# Tuning a nanobody against a YlxR domain-containing protein

The target is a YlxR domain-containing protein from Thermaceae: MPVKHVPQRMCVACRARRPKRELLRIVLTEGGPVLDPSGRRPGRGAYVCPDNPECWAEKKLRRFAGAGAGVLSRALQTLLEPRDIGSTNPSDLTAQKAREG

The starting nanobody, numbered sequentially along its chain, is: QVQLVESGGGLVQAGGSLRLSCAASGSISDLVQTGWYRQAPGKQRELVAVIRAKLKPTYADSVEGRSTISSDNAKNTVYLQLSSLKPEDTAVYYCNAAEVIMFEPVEYEDYWGQGTQVTVSS

Predicted starting complex, target first:
Amino acid sequence: MPVKHVPQRMCVACRARRPKRELLRIVLTEGGPVLDPSGRRPGRGAYVCPDNPECWAEKKLRRFAGAGAGVLSRALQTLLEPRDIGSTNPSDLTAQKAREG
Amino acid sequence: QVQLVESGGGLVQAGGSLRLSCAASGSISDLVQTGWYRQAPGKQRELVAVIRAKLKPTYADSVEGRSTISSDNAKNTVYLQLSSLKPEDTAVYYCNAAEVIMFEPVEYEDYWGQGTQVTVSS
């Protein structure tokens, strides 16, 4: 029986090799960098550690993202912080949608 | 567009356990966050547990050590295992998922289930 190999990728910021499933994939598009959490976006991407804030520094991302490094750095910092959504009632979203229609 | 349906709630005695499930209509591996929130009567909704991107789960202090969030991408399902339940855990539990719709600034679209009632009796 073939032994399943665990794919490895290198973080573009710190150069550590880790299992691909532990890294967050980023794809550069004509509109700038985008996150690819599922890893299914077409094209060549790069990977970044989601659990090491030093890897989200703009300087560390510049080689990969160029002019988009600042946007990417801010997006990573925002995405990986907890959000406070406790003041929004879920049922109000359904009612709001019906009112708009 | 993602739809979320919770199940697994019910009445349980203090000290008991429940496993909540949240089935999604889309692939949860395309989302940046999935999580569980709860709302007791007369209180604001509060975080219980969340999985962000590829990070290890984060738990509210009130349930840390008594809860485990996990996901099964093949089944498009997120789970919350609750143990050592207390009467103060009584609430409606909501599944949440989020996708990023804009990167500068980061903006999310959130999806919510209808909720499942958990009632813990003494």

Every structure and outcome here is a computer prediction, with nothing measured in a lab.

## CDR contacts around target Leu80 and Arg83

The binder with Ser29Arg, Leu55Ala and Asp110Ala is predicted to badly underperform the starting design, our first template. There, binder Ser29 grazes target Pro37 and Ser38, binder Leu55 rests against target Pro50, Asp51 and Leu80, and binder Asp110 forms a salt bridge with target Arg83. The alanines plausibly sacrifice both packing and charge pairing, but the mutant cannot be placed reliably.

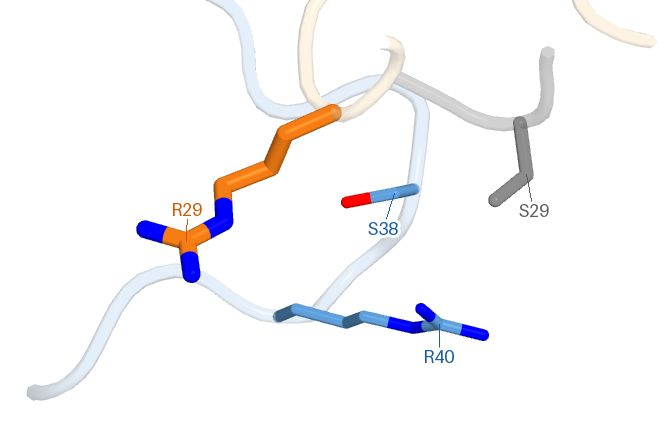
Ser29Arg overlaid on the earlier pose, with the old side chain gray, the new one orange, and target Ser38 and Arg40 blue. In every panel, a dashed line is a polar contact in that particular model; some don't hold up in repeat predictions, and the text doesn't count them.

For Arg52Thr, Lys54Arg and Leu55Asp, the computed verdict is a severely impaired binder. In the template, Arg52 hydrogen-bonds to the backbone of target Leu80. Binder Lys54 does likewise with target Pro37 while lying against target Leu23, Leu24 and Pro50. The new contacts are uncertain, though an aspartate at binder position 55 could repel target Asp51.

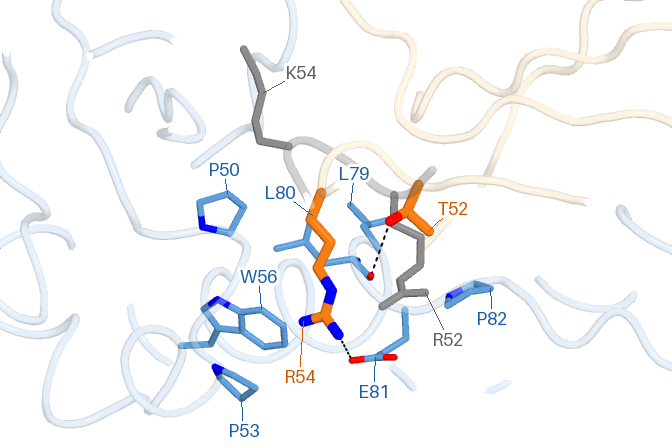
Lys54Arg and Arg52Thr, with target residues including Pro50, Leu79 and Leu80.

Phe103Val, Val106Gly and Tyr108Phe leave the binder much weaker in the prediction. The original CDR3 side chains cover target Val34 and Leu35, Ala75 and Thr78, and Leu79 and Arg83, respectively. No dependable arrangement emerges for the mutant, perhaps because shrinking all three removes too much packing surface.

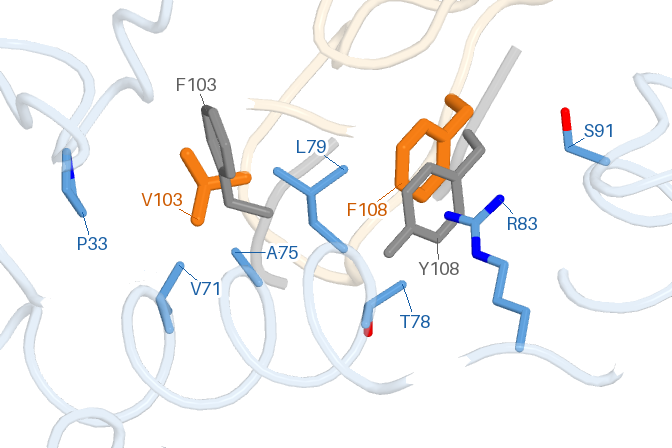
Phe103Val and Tyr108Phe, with target residues including Pro33, Leu79 and Arg83.

With Leu55His, Ala98Asp and Asp110Tyr, the binder likely ranks far below the template in predicted binding. Binder Ala98 only brushes target Arg83, and an aspartate there need not replace the salt bridge surrendered at position 110. Histidine also makes position 55 more polar. The mutant's placement is unresolved, so neither explanation is established.

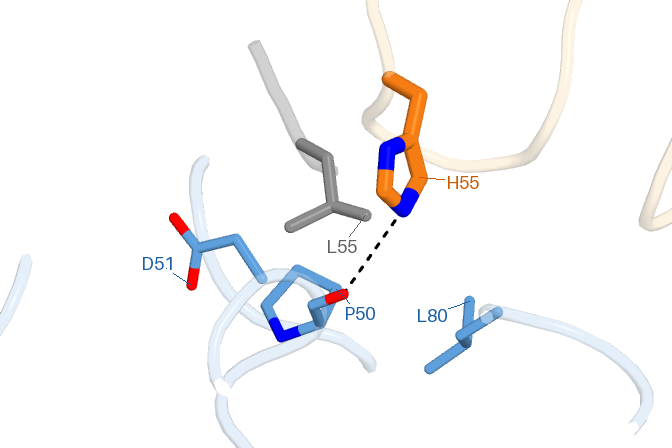
Leu55His with target Pro50, Asp51 and Leu80.

In simulations of the complex, the Asp30Pro, Val106Asn and Asp110Leu mutant binds far less favorably than the template. Binder Asp30 has little contact to lose, merely skimming target Pro37. The other changes put a polar amide where valine meets target Ala75 and Thr78 and remove the partner of target Arg83. Either could hurt, but no trustworthy pose shows how.

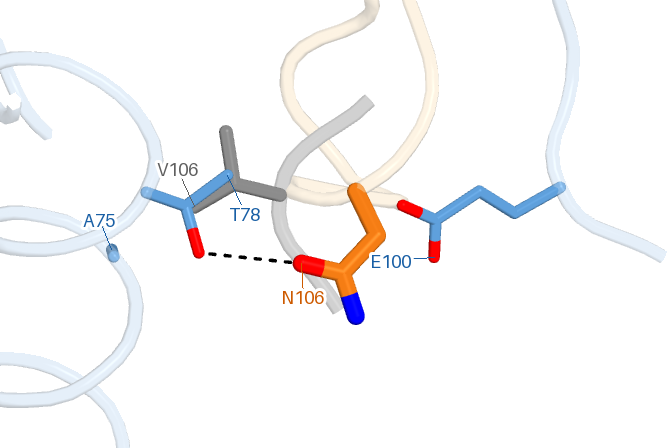
Val106Asn with target Ala75, Thr78 and Glu100.

The binder with Ala53Pro, Tyr108Leu and Asp110Asn is predicted to outbind the template. Binder Pro53 settles against target Pro37, whereas alanine hardly reached target Leu24 and Leu80. Binder Leu108 keeps target Leu79 but releases Arg83, and binder Asn110 has no stable partner, so the salt bridge is dispensable in this combination. The pose shifts, bringing binder Val100 onto target Leu79. Binder Asp30 gains a hydrogen bond to the backbone of target Ser38, though it also nears the like-charged target Asp36. The new packing may outweigh the losses, and this mutant becomes the template.

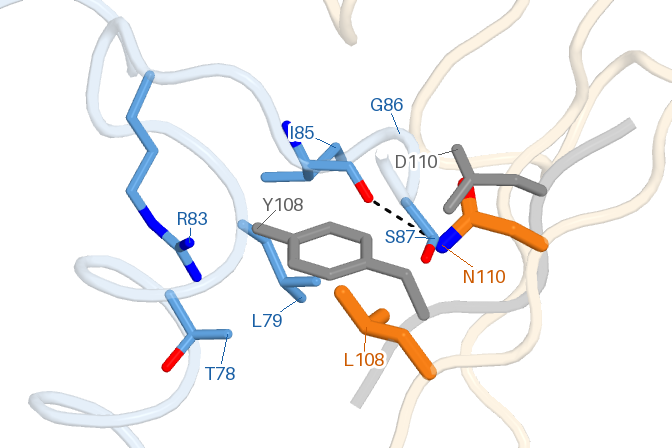
Tyr108Leu and Asp110Asn, with target residues including Leu79, Arg83 and Ile85.

## The surface around target Leu23, Pro37 and Pro50

The predicted verdict on Leu55His with Val106Gln is a greatly impaired binder. Template Leu55 sits on target Pro50 and Asp51, and template Val106 on target Ala75 and Thr78. The mutant finds no convincing fit, suggesting that at least one of these sites prefers an aliphatic side chain to a polar one.

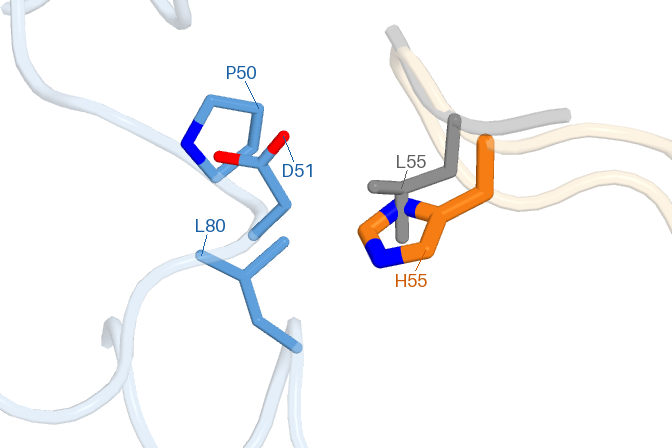
Leu55His shown with target Pro50, Asp51 and Leu80.

Ser29Gln, Val32Ile and Lys54Ala make the nanobody a stronger predicted binder. Binder Gln29 reaches farther than serine, touching target Ser38 and hydrogen-bonding to target Arg40, while binder Ile32 retains target Leu79. Binder Ala54 keeps target Leu23 and Pro50 and trades target Leu24 for Glu22. A methyl group may fit here more easily than a long, charged lysine, although the credit cannot be divided. All three changes enter the template.

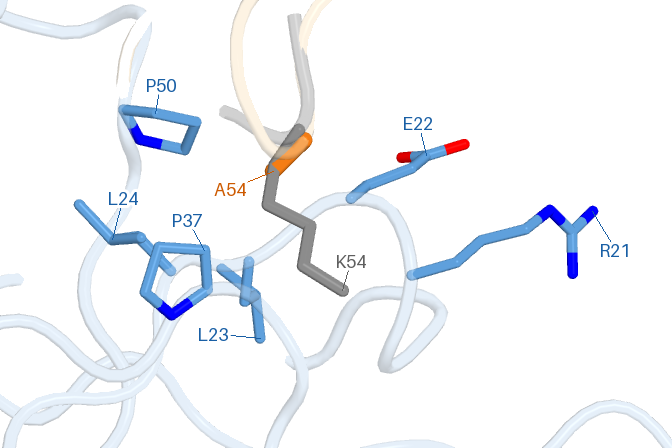
Lys54Ala, with target residues including Glu22, Leu23, Leu24 and Pro50.

With Gln29Ser, Gln33His and Ala54His, the binder is expected to rank far below the template. Binder Ser29 loses the hydrogen bond to target Arg40, and binder His33 loses glutamine's contact with target Ile85. Binder His54 meets target Glu22, Leu23 and Leu24 and bonds to the backbone of target Arg21 and Pro37. However, the pose shifts, and framework Tyr37 loses its hydrogen bonds to target Asp84 and Gly86. Local gains seem to come at a cost elsewhere.

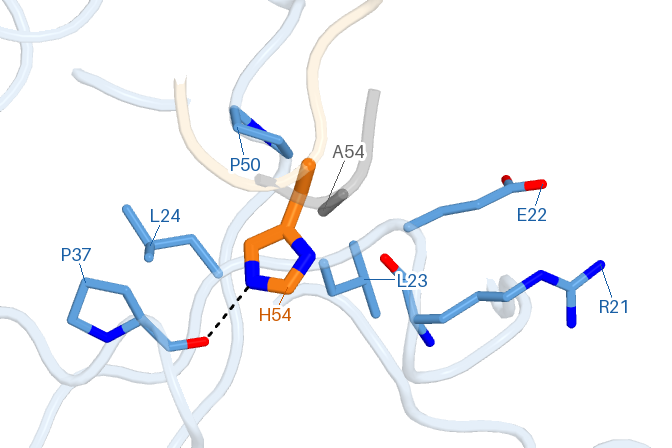
Ala54His, with target residues including Arg21, Leu23 and Pro37.

## Loop contacts near target Val71 and Leu80

In the modelled complex, the Ala98Val and Glu104Leu mutant binds more favorably than the template. Binder Val98 presses against target Ile85, which alanine scarcely reached. Binder Leu104 gives up a salt bridge to target Arg74 but keeps target Val71 and adds Pro33. Burying nonpolar surface may be worth more here than the charge pair. In CDR1, Asp30 gains a salt bridge to target Arg41, Ile32 reaches target Pro37, and Gln29 exchanges its bond to target Arg40 for a backbone bond to target Ser38. Both changes join the template.

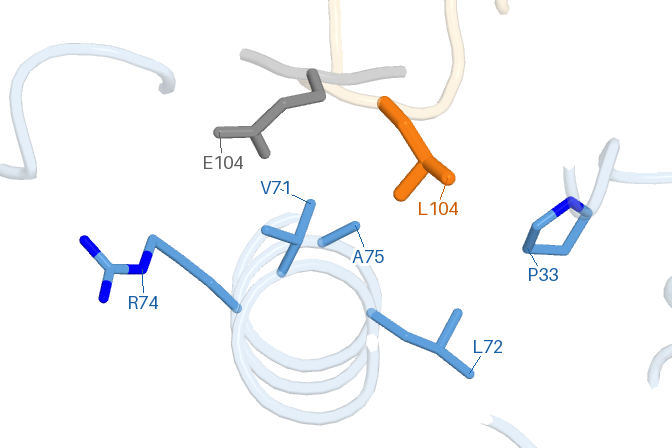
Glu104Leu, with target residues including Pro33, Val71 and Arg74.

The binder with Pro105Asn, Glu107Tyr and Glu109Ala is predicted to underperform the template. None of these positions holds the target firmly before or after. Yet the pose shifts: binder Phe103 leaves target Val34, Leu35 and Leu72, while binder Met102 moves onto target Val34, Leu35 and Val71. Proline restricts the backbone, so its loss may loosen the loop that presents the phenylalanine.

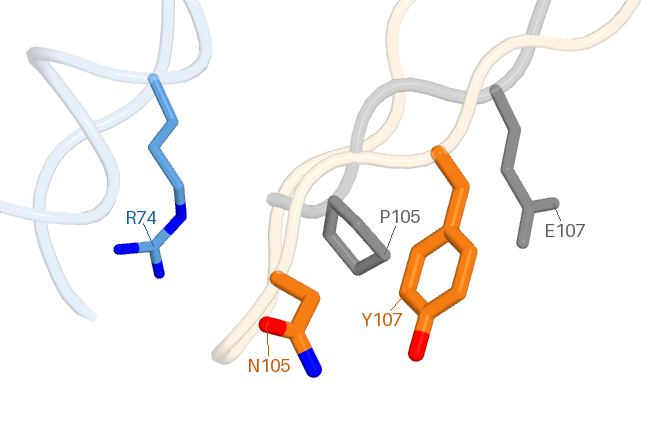
Pro105Asn and Glu107Tyr with target Arg74.

For Arg52Ile, Pro53Gly and Ala54Gly, the computed verdict is an impaired binder. The nanobody adopts a different pose, in which its Ile52 lies against target Pro50 and Leu80, replacing arginine's glancing contacts. The glycines give up close packing with target Pro37, Glu22 and Leu23, and two in a row may make CDR2 too flexible.

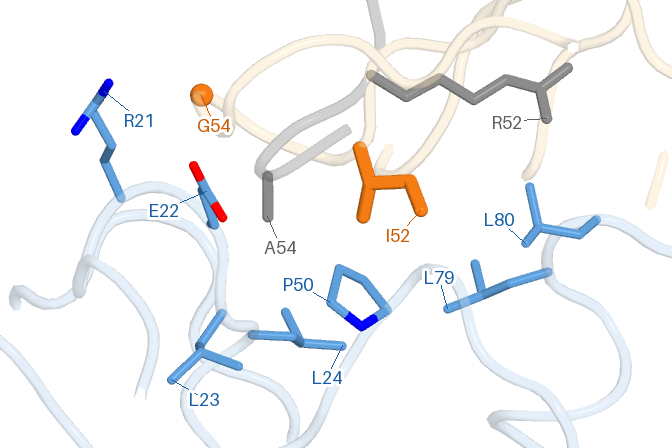
Arg52Ile and Ala54Gly, with target residues including Leu23, Pro50 and Leu80.

Leu104Lys and Glu109Ala leave a weaker predicted binder. Binder Lys104 retains target Val71 and bonds to the backbone of target Gly31, but loses target Pro33. Binder Ala109 only skims target Leu93, and binder Phe103 slips off target Leu76. The lysine is the likelier cause, since it brings charge to a nonpolar patch.

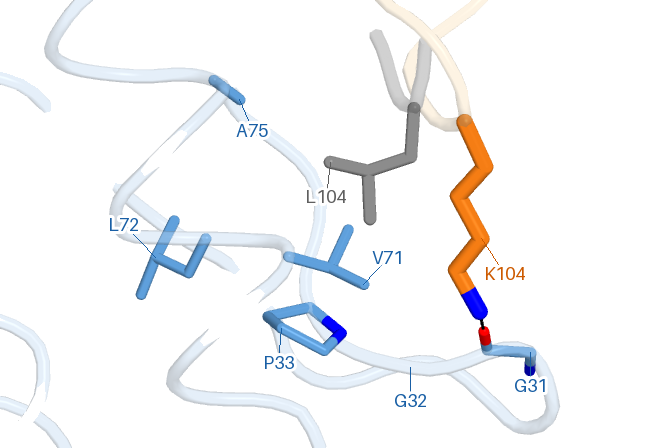
Leu104Lys, with target residues including Gly31, Pro33 and Val71.

## The hydrophobic face from target Pro33 to Leu79

With Ala54Val, Phe103Leu and Asn110Asp, predicted binding ranks far below the template's. Binder Leu103 keeps target Val34, Leu35 and Ala75 but misses Leu72 and Leu76, which the larger ring reaches. The pose shifts, moving binder Val54 from target Glu22 and Leu23 to Pro50. Binder Asp110 bonds to target Ser91, whereas the template's asparagine by now bonds to the backbone of target Ile85. Any of these disruptions could contribute.

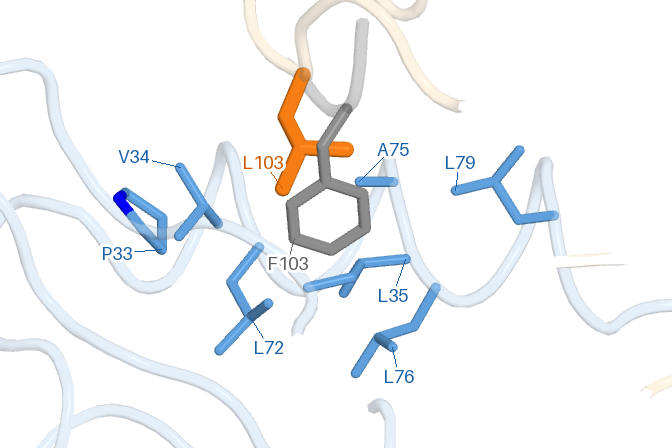
Phe103Leu, with target residues including Val34, Leu35, Leu72 and Leu76.

In simulations, the Ile32Phe, Ala54Tyr and Leu108Met mutant binds far less favorably than the template. Binder Phe32 adds target Leu80, and binder Tyr54 spreads onto target Leu24, Pro37 and Pro50 with new hydrogen bonds to the target backbone. Meanwhile, binder Met108 abandons target Ile85 and Leu93 for Leu79, and binder Gln33 and Asn110 lose packing with target Ile85 and Gly86, respectively. Those losses may outweigh what the rings add.

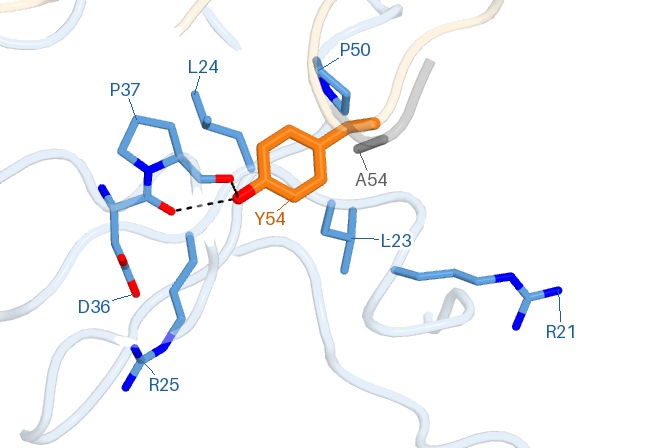
Ala54Tyr, with target residues including Leu23, Asp36, Pro37 and Pro50.

The binder with Met102Glu and Leu104Lys is expected to underperform the template. Neither side chain at binder position 102 engages the target steadily. Lysine again keeps target Val71 without Pro33, binder Phe103 loses target Leu76, and binder Val100 moves from target Leu35 to Leu79. The repeated pattern strengthens the case against lysine.

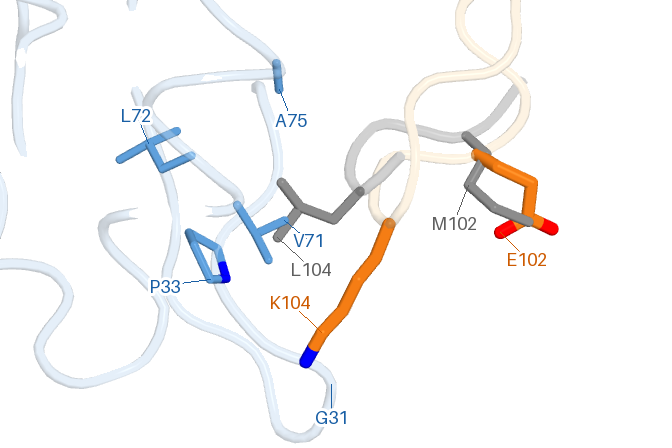
Leu104Lys and Met102Glu, with target residues including Pro33 and Val71.

For Leu104Lys with Glu107Tyr, the predicted verdict is a severely impaired binder. Binder Lys104 again misses target Pro33, and position 107 remains without a lasting partner. As the pose shifts, binder Ile32, Val100 and Phe103 lose target Leu79, Leu35 and Leu72, respectively. Direct contacts do not explain why the tyrosine should deepen the loss.

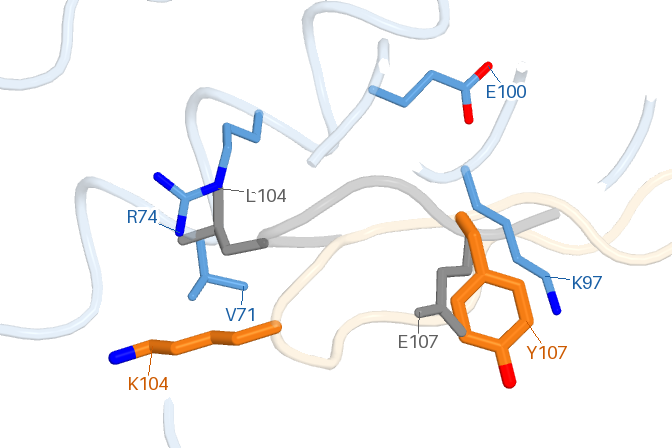
Leu104Lys and Glu107Tyr, with the old binder overlaid on the new pose and target residues including Val71 and Arg74.

## The whole interface

The best design carries Ser29Gln, Val32Ile, Ala53Pro, Lys54Ala, Ala98Val, Glu104Leu, Tyr108Leu and Asp110Asn. It is predicted to bind far better than the start, with a confidently modelled interface: QVQLVESGGGLVQAGGSLRLSCAASGSIQDLIQTGWYRQAPGKQRELVAVIRPALKPTYADSVEGRSTISSDNAKNTVYLQLSSLKPEDTAVYYCNAVEVIMFLPVELENYWGQGTQVTVSS

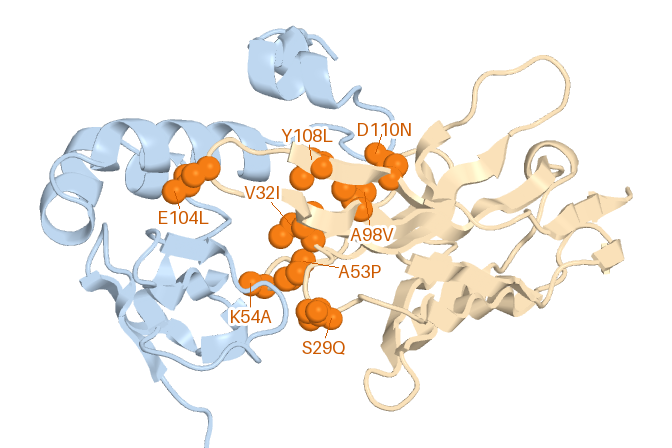
The final complex, with the target pale blue, the binder pale orange and the changed side chains as orange spheres.

The predictions favor a hydrophobic CDR3 against the target's strand at Pro33 to Leu35 and its helix at Val71 to Leu79. The binder covers these with aromatic Phe103 and aliphatic Val100, Leu104 and Val106. Around target Asp84 to Gly86, it combines packing from Gln33, Val98 and Leu108 with hydrogen bonds from Tyr37 and neutral Asn110. In CDR1 and CDR2, the favored residues are nonpolar Ile32, Pro53 and Leu55, small Ala54, and acidic Asp30 facing target Arg41.

The predictions disfavor mutants with lysine at binder position 104, a smaller residue at 103, polar residues at 55 or 106, bulk at 54, or replacements for Pro53 or Pro105. Because every mutant combines changes, these preferences are inferences. Added contacts are favored mainly when the rest of the interface keeps its hold.